# Reading a nanobody interface on a YgjP-like protein

The target is a YgjP-like metallopeptidase domain-containing protein from Anaerostipes, possibly one domain of it: MDQALDYEVIYSGRKTLAVTVTADGRVVVRAPERFPKSEIRRFIEDKQDWIRHHMKLSAERKRNQKKIRMTAEERENYKKEAKTVITRLCRIYAEQMGVSCGKITIREQKTRWGSASSRGNLNFNWKLILMPRKVLEYVVVHELAHLKVMNHSPAFYEAVAQYMPDYEQPKTWLSKHGAEYNIHLIS

The starting binder is a nanobody (VHH): QVQLQESGGGLVQAGGSLRLSCAASGTIFSFNPMGWYRQAPGKEREFVAAIYISGITKYADSVKGRFTISRDNAKNTVYLQMNSLKPEDTAVYYCAVDTTYLLGVIGADYWGQGTQVTVSS

This is the structural model for those sequences.
């Protein structure tokens, strides 16, 4: 017996539909404003096997998560350390890549490791400081490359490869292991 | 290749003090936390102290208030000032680098050769 998929819809100024499965297994559809609900339903029905497969992968990753114990004070110390290290790396790589980055912000998000705005402001997840250094460096290069190419086209990955030819190794590591970093606060 | 040069170990009476030093390459020093572990005979290597690039420090409970870790950026050197030493502090002390920032949880990636500290009663 198949159950209907539960999904949420987020409308924006985009031109196409997109569906994602979050790390906690939620299905999110991003749609153009005023996009017909019947077409969204049809899109989800057409993608149902893909969606259900990724929901299963999310559940398996959740079961395999690491537990890293720390106090709230220790977490704030790691955020400060992350800001120091990531800012230093951003300045080095931005100079090499010929870009200017704006404000660098450290975030506490479950599923996003970094982002770049059109104004050149960058966000990074503090947990990157706990990962292998090459993974942290890859995310830095990845977000700086967005200051040249906003989408994940072949041109984007060519830009990444120019400055980190072995980028696929940390990219693959992050895909496989990133969601395993689960922080358990203690007193 | 990472190279860590420890110095400052020796024999000291209980209640006394020693200062350990660890020099590292500028690249290692500039981008990695550094710290100290120790290993007593017949025991597993244990975390002692770490200092992060931002200056934040971490200590094992057994040494808090007695040991102080610091860094000298001009000399690419980390120091461990050990005060109020006890016989149970007797161990080989290792300078360490942990590129993952989980010193004391996962262990270090690189080690020095070690320096002996002996505290007599």
């Amino acid at each position: 017996m198949d159950q209907a998929l539960d999904y949420e819809v987020i409308y924006s100024g985009r031109k196409t539909l997109a569906v994602t499965v979050t790390a906690d297994g939620r299905v999110v559809v991003r749609a153009p404003e005023r996009f017909p609900k019947s077409e969204i339903r049809r899109f989800i029905e057409d993608k149902q096997d893909w969606i259900r497969h990724h929901m299963k992968l999310s559940a398996e990753r959740k079961r395999n998560q690491k537990k890293i114990r720390m106090t709230a004070e220790e977490r704030e110390n790691y955020k400060k350390e992350a800001k120091t290290v990531i800012t230093r790396l951003c300045r080095i790589y931005a100079e090499q890549m010929g870009v200017s980055c704006g404000k660098i912000t450290i975030r506490e998000q479950k599923t996003r490791w970094g982002s770049a705005s059109s104004r050149g402001n960058l966000n990074f997840n503090w947990k990157l400081i706990l990962m292998p250094r090459k993974v942290l460096e890859y995310v830095v290069v990845h977000e700086l490359a967005h200051l040249k190419v906003m989408n994940h086209s072949p041109a984007f990955y060519e830009a990444v490869a120019q400055y980190m030819p072995d980028y696929e190794q940390p990219k693959t590591w992050l895909s496989k292991h990133g969601a395993e970093y689960n922080i358990h606060l203690i007193s | 290749q990472v190279q860590l040069q420890e110095s400052g170990g020796g024999l000291v009476q209980a209640g006394g003090s020693l200062r350990l030093s660890c020099a590292a390459s500028g690249t290692i020093f500039s981008f990695n936390p550094m710290g100290w572990y120790r290993q007593a005979p017949g025991k597993e290597r244990e975390f002692v102290a770490a200092i992060y690039i931002s200056g934040i420090t971490k200590y094992a409970d057994s040494v808090k208030g007695r040991f102080t870790i610091s860094r000298d950026n001009a000399k690419n050197t980390v120091y461990l000032q050990m005060n109020s030493l006890k016989p149970e502090d007797t161990a080989v002390y290792y300078c360490a680098v942990d590129t993952t920032y989980l010193l004391g949880v996962i262990g270090a990636d690189y080690w020095g050769q070690g320096t002996q500290v002996t505290v007599s009663s």

The target site combines helical residues, including Y78, E81, V85, R88, L89, I129, L130 and R133, with loop residues M131 and P132. All three of the nanobody's binding loops, CDR1, CDR2 and CDR3, reach it. Numbering runs sequentially along each chain, without an antibody scheme.

Every structure and every change in binding here is computed, not measured. Each step makes substitutions in the binder and is compared with the running best, initially the starting design.

## Step 1: N32S+Y52L+T99I+Y101I

Binder Y52 in CDR2 and Y101 in CDR3 both pack and hydrogen bond against target Y78 and E81, with Y101 also reaching I129. Binder N32 and T99 graze target R133.

The combination is predicted to destabilize the complex and is set aside. No reliable pose emerges. Removing both aromatic rings may be costly, but the substitutions cannot be judged separately.

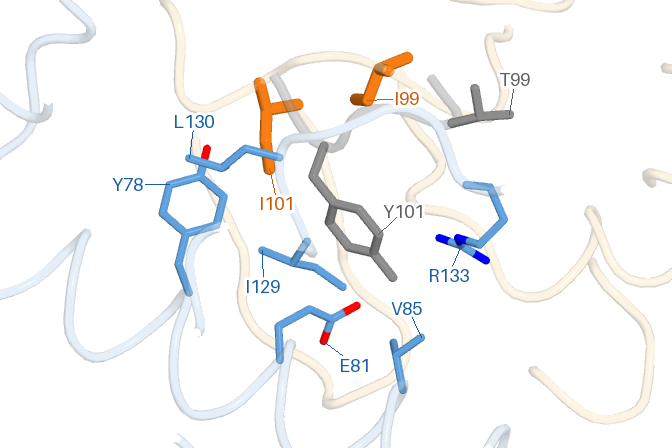
Y101I and T99I laid onto the earlier pose near target Y78, E81 and R133, with old side chains gray, new ones orange and target residues blue. These views use one predicted model apiece and draw its polar contacts as dashes; the discussion ignores those that don't recur across predictions.

## Step 2: I53V

Binder I53, in CDR2, hydrogen bonds through its backbone to target E81.

Valine is predicted to stabilize the complex, and this design becomes the running best. V53 keeps the bond and adds packing on target V85. Still hydrophobic but a carbon shorter, it probably settles more easily against the helix.

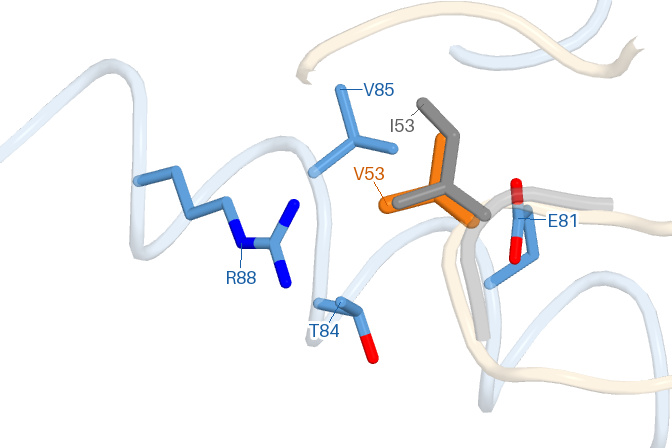
I53V beside target E81 and V85.

## Step 3: F31E+K58G

Binder F31, in CDR1, packs on target R88, L89 and I92, and its backbone bonds to R133. Binder K58 forms a salt bridge with target E74.

The pair is predicted to destabilize the complex severely and is dropped. The pose is uncertain. Placing a carboxylate on a hydrophobic patch could hurt, as could removing the salt bridge.

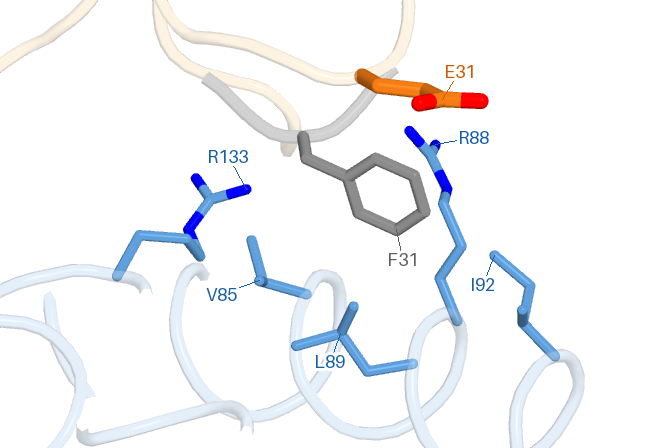
F31E near target R88, L89 and I92.

## Step 4: N32E+Y52R

In the running best, binder N32 hydrogen bonds to target R133, while Y52 packs on target Y78 and E81.

A large destabilization is predicted, so neither is kept. Binder E32 makes a salt bridge with target R133, and R52 with target E81. However, the pose shifts, and CDR1 loses its backbone bonds to target R88 and R133 and its packing on L89. The new charge pairs apparently cannot repay those losses.

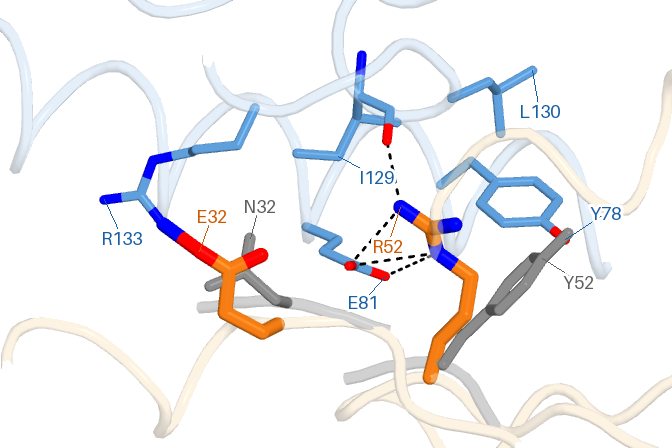
Y52R and N32E near target E81 and R133, with the old binder laid onto the new pose.

## Step 5: F31I

Binder F31 lays its ring across target R88, L89 and I92.

Predicted stability is essentially unchanged, and the running best stays. I31 retains only the packing on target L89 and the backbone bond to R133, which suggests that these matter more than the ring's wider reach.

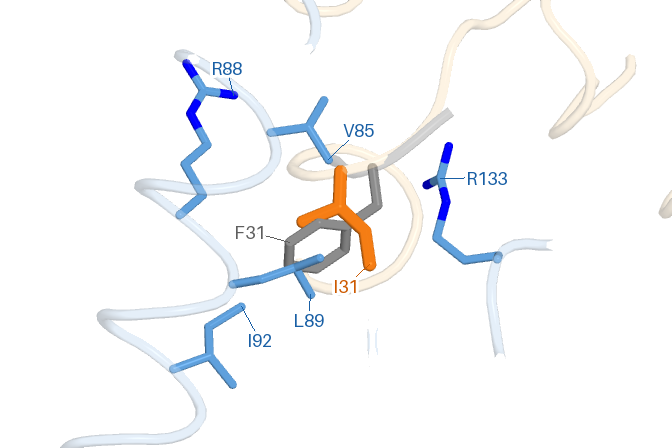
F31I among target R88, L89, I92 and R133.

## Step 6: S30D+Y52N+T100S+Y101G

Binder S30 bonds through its backbone to target R88, and T100 brushes target I129 and L130. Binder Y52 and Y101 cover target Y78 and E81.

This set is predicted to destabilize the complex and goes no further. D30 keeps the backbone bond, but N52 packs only on target E81, while S100 and G101 make glancing contact. Uncovering target Y78 may outweigh the gains, which include a backbone bond from binder T99 to target R133.

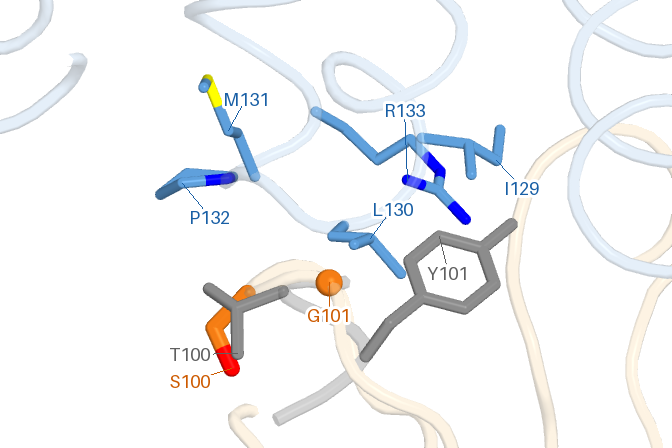
Y101G and T100S near target I129 to R133, with the old binder laid onto the new pose.

## Step 7: S30P+F31Y+S54W+K58I

Binder S30 and F31 hold target R88, with F31 also on L89 and I92. Binder S54 hydrogen bonds to target E81 through both backbone and side chain, and K58 pairs with target E74.

Together they are predicted to be strongly destabilizing, and all are discarded. No dependable pose results. Tryptophan may crowd the space that serine occupied, or proline may distort CDR1.

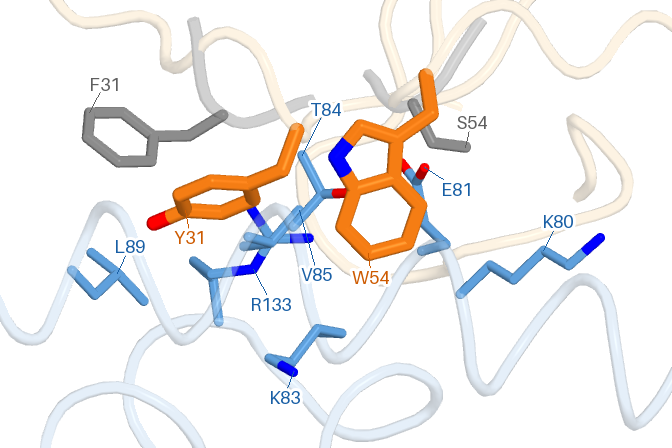
S54W and F31Y laid onto the earlier pose near target E81, T84 and L89.

## Step 8: Y101W

Binder Y101 packs on target Y78, E81 and I129, hydrogen bonds to E81, and makes a backbone bond to Y78.

Tryptophan is predicted to destabilize the complex, so tyrosine stays. W101 only skims target I129 and R133, having lost the tyrosine's bonds and packing. The larger ring system probably cannot sit in the same space.

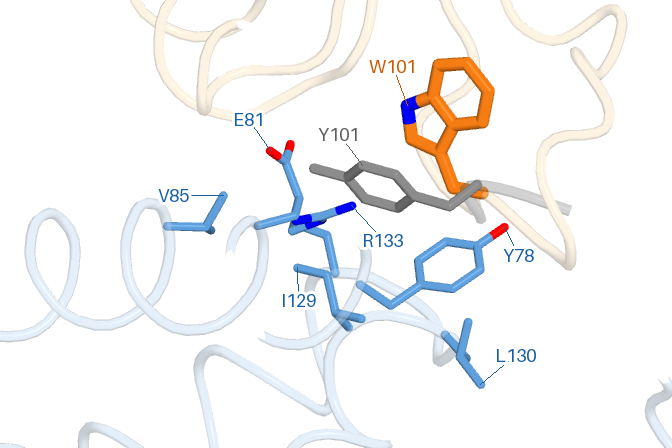
Y101W near target Y78, E81 and I129.

## Step 9: V53T

Binder V53 packs on target V85 and bonds through its backbone to E81.

The prediction is a large destabilization, and valine remains. T53 gains a side-chain hydrogen bond and packing with target E81 but loses V85. Threonine is nearly valine's shape, with a hydroxyl replacing a methyl, so this spot appears to need a nonpolar surface more than another hydrogen bond.

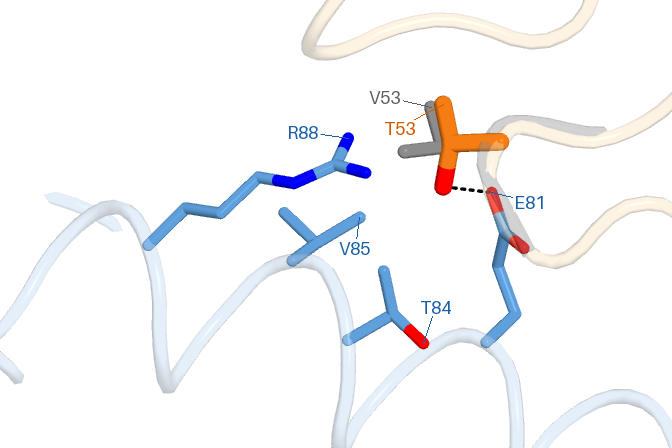
V53T beside target E81 and V85.

## Step 10: V53R

Binder V53 again starts against target V85, its backbone bonded to E81.

Arginine is predicted to destabilize the complex greatly and is not kept. The model finds no trustworthy pose. Although target E81 offers an opposite charge, a long, charged side chain probably suits this spot poorly.

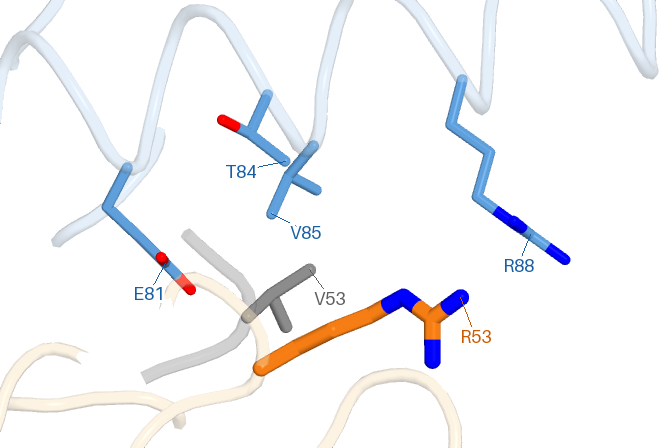
V53R near target E81, V85 and R88.

## Step 11: S30I

Binder S30, in CDR1, engages target R88 through a backbone hydrogen bond.

Here the prediction is destabilization, leaving serine in place. I30 makes the same bond and adds no packing, so the contacts do not explain the loss.

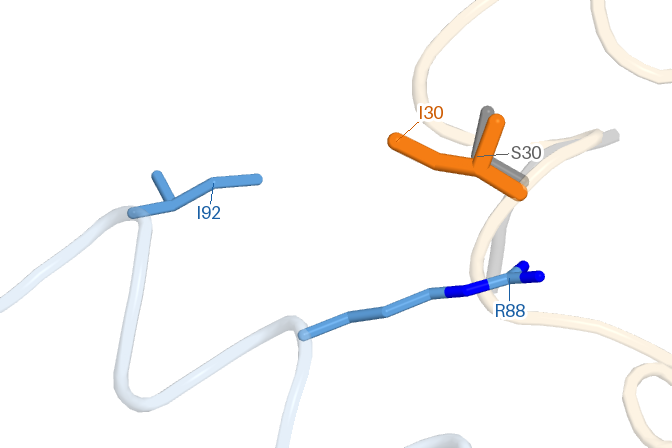
S30I near target R88 and I92.

## Step 12: Y52F+Y101N

Binder Y52 and Y101 both pack on target Y78 and E81. Y101 also bonds to both and rests on target I129.

The complex is predicted to be about as stable as before, and the running best is retained. F52 preserves the packing. N101 keeps the backbone bond to target Y78 and the packing on I129, and adds a bond to the I129 backbone. These contacts, with binder L102 now packing on target L130, may compensate for the missing ring.

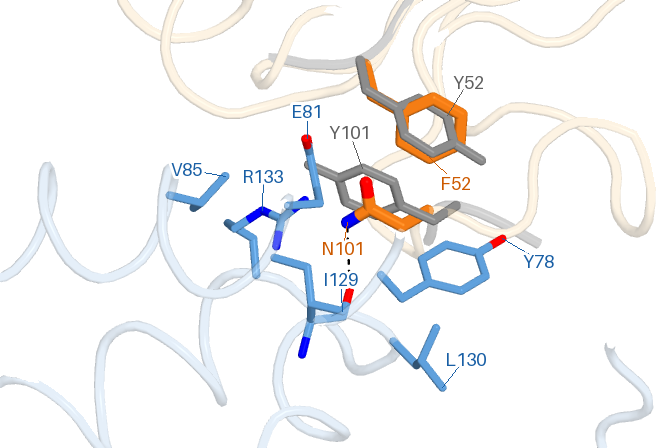
Y101N and Y52F near target Y78, E81 and I129.

## Step 13: F31P

Binder F31 covers target R88, L89 and I92, with a backbone bond to R133.

Proline is predicted to cause a major destabilization and is rejected. P31 keeps target R88 and the R133 bond but leaves L89 and I92. Binder S30 loses its bond to target R88, although both it and Y101 gain bonds to R133. Since isoleucine was tolerated, losing L89 or constraining the loop is the likely cost.

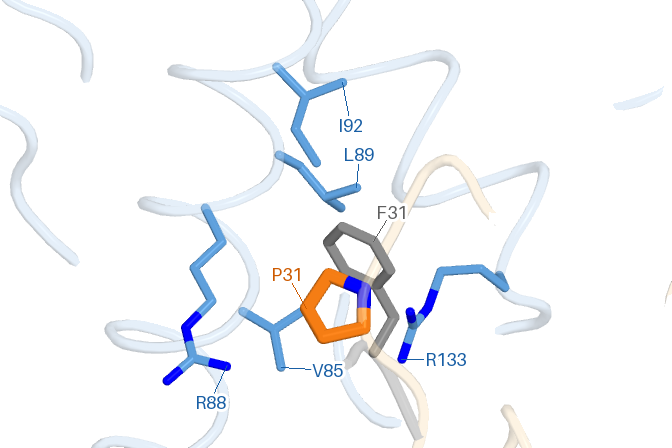
F31P near target R88, L89 and R133.

## Step 14: Y52H

Binder Y52 rests against target Y78 and E81.

With histidine, the complex is predicted to be greatly destabilized, so tyrosine stays. H52 packs on the same residues, and the contacts alone give no explanation. Its smaller, more polar ring may be harder to bury than that of tyrosine or phenylalanine.

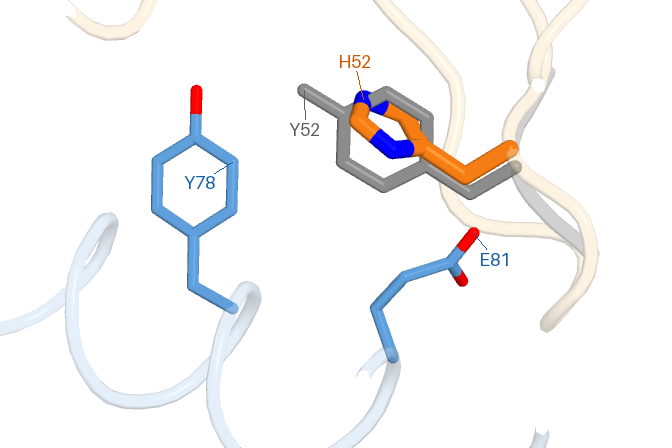
Y52H against target Y78 and E81.

## Step 15: N32G+V53H+S54Y+I56H

Binder N32 bonds to target R133. In CDR2, V53 and S54 bond to target E81, V53 packs on V85, and I56 packs on target N77.

The set is predicted to destabilize the complex sharply and is abandoned. No pose is convincing. The added rings may overcrowd CDR2, though no single substitution can be blamed.

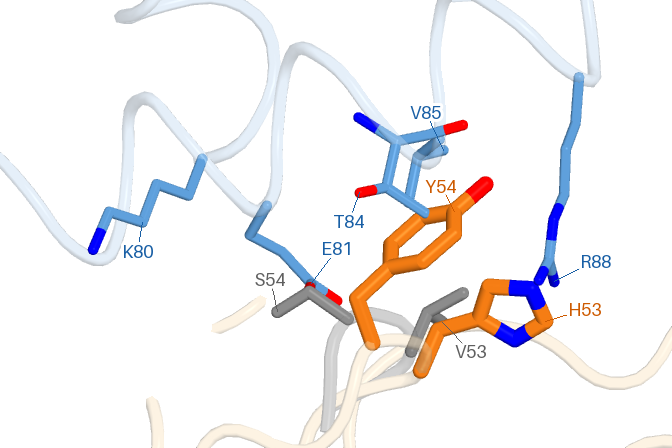
S54Y and V53H laid onto the earlier pose near target E81, T84 and V85.

## Step 16: Y52F+I106L

Binder Y52 packs on target Y78 and E81, whereas I106, in CDR3, has no persistent contact with the target.

The pair is predicted to stabilize the complex, and both enter the running best. F52 packs as tyrosine did, and L106 stays off the interface, so the contacts leave the gain unexplained. Shedding a hydroxyl with no target partner could help, as could a subtle change within CDR3. Neither substitution was tried alone.

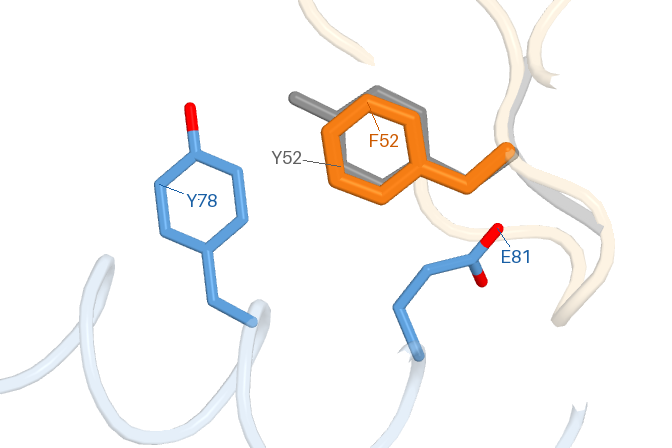
Y52F against target Y78 and E81.

## Step 17: F31I+D98T+Y101A+L103I

Binder F31 now packs on target R88 and L89 and bonds to R133. Binder Y101 engages target Y78, E81 and I129, while D98 and L103 make no lasting target contact.

Stabilization is predicted, and all four join the running best. I31 packs on target L89 and R133. A101 packs on target Y78 and I129 and bonds backbone to backbone with I129. Binder T99 does likewise with target R133, and T100 gains packing on L130 and M131. The salt bridge from binder K58 to target E74 disappears.

Alanine may let CDR3 lie closer to the target, but the credit belongs to the set. F31I alone was neutral earlier, and the others were never isolated.

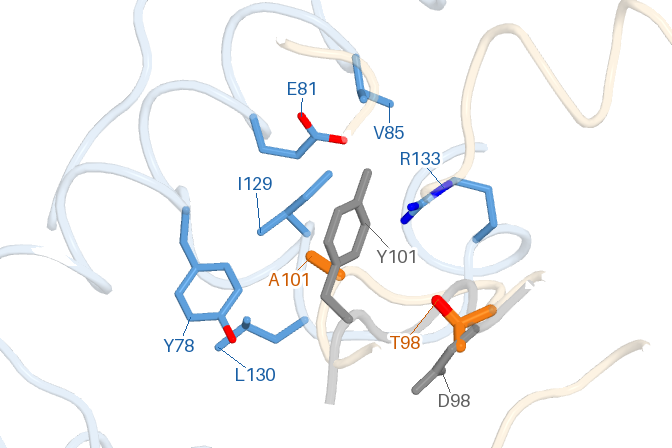
Y101A and D98T near target Y78, I129, L130 and R133.

## Step 18: S30R+I56S+T100N+A101N

Binder S30 bonds to target R88, and I56 packs on target N77 and K80. Binder T100 packs on target L130, M131 and P132, while A101 lies on target Y78 and I129, bonded to the I129 backbone.

A large destabilization is predicted, and the running best stands. R30 keeps its bond, but S56 and N100 make only faint contact. N101 bonds to target Y78, E81 and R133 while losing the backbone pairing with I129. Since N101 was tolerated in step 12, lost packing at binder positions 56 and 100 is a plausible cause.

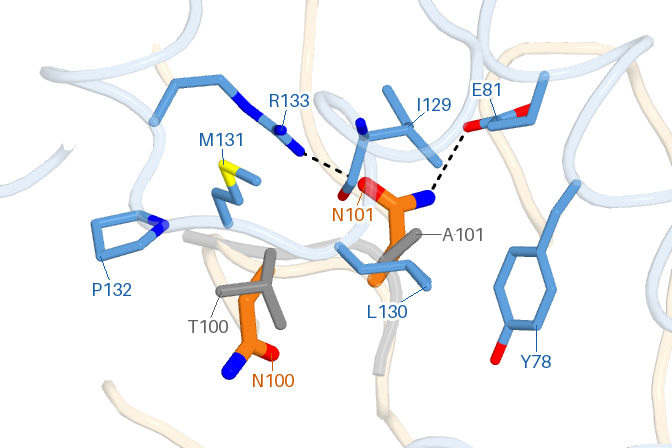
A101N and T100N near target Y78, E81 and I129 to R133.

## What this target wants

The best design overall comes from step 17: QVQLQESGGGLVQAGGSLRLSCAASGTIFSINPMGWYRQAPGKEREFVAAIFVSGITKYADSVKGRFTISRDNAKNTVYLQMNSLKPEDTAVYYCAVTTTALIGVLGADYWGQGTQVTVSS

It carries F31I+Y52F+I53V+D98T+Y101A+L103I+I106L, has a confidently modelled interface, and is predicted to form a much more stable complex than the start.

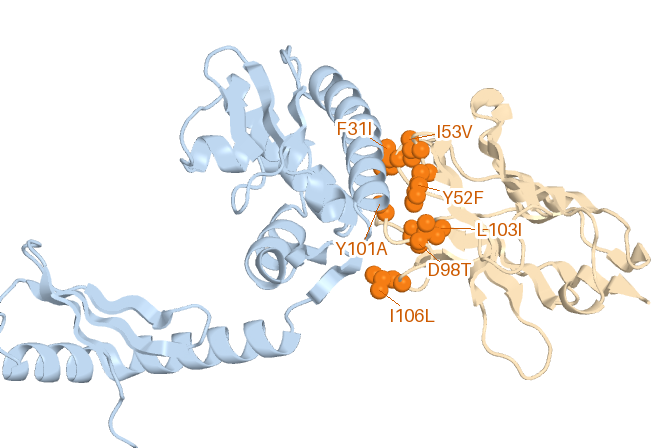
The final complex, with the target pale blue, the binder pale orange and side chains that differ from the start as orange spheres.

In CDR1, the predictions favor isoleucine or phenylalanine at binder position 31 against target L89. Its backbone and N32 bond to target R133, while the S30 backbone holds target R88.

In CDR2, they favor a phenylalanine or tyrosine ring at 52 against target Y78 and E81, and compact, nonpolar valine at 53 against V85. Binder S54 bonds to target E81 and I56 packs on N77 and K80, although neither was varied alone.

In CDR3, the favored arrangement pairs the backbones of binder T99 and A101 with target R133 and I129, with T100 and L102 packing on target L130. Position 101 needs no ring when the loop makes these contacts.

The predictions argue against isoleucine at binder position 30, proline at 31, histidine at 52, polar or charged residues at 53, and tryptophan at 101. They also disfavor gaining a salt bridge or side-chain hydrogen bond at the expense of close packing and backbone bonds.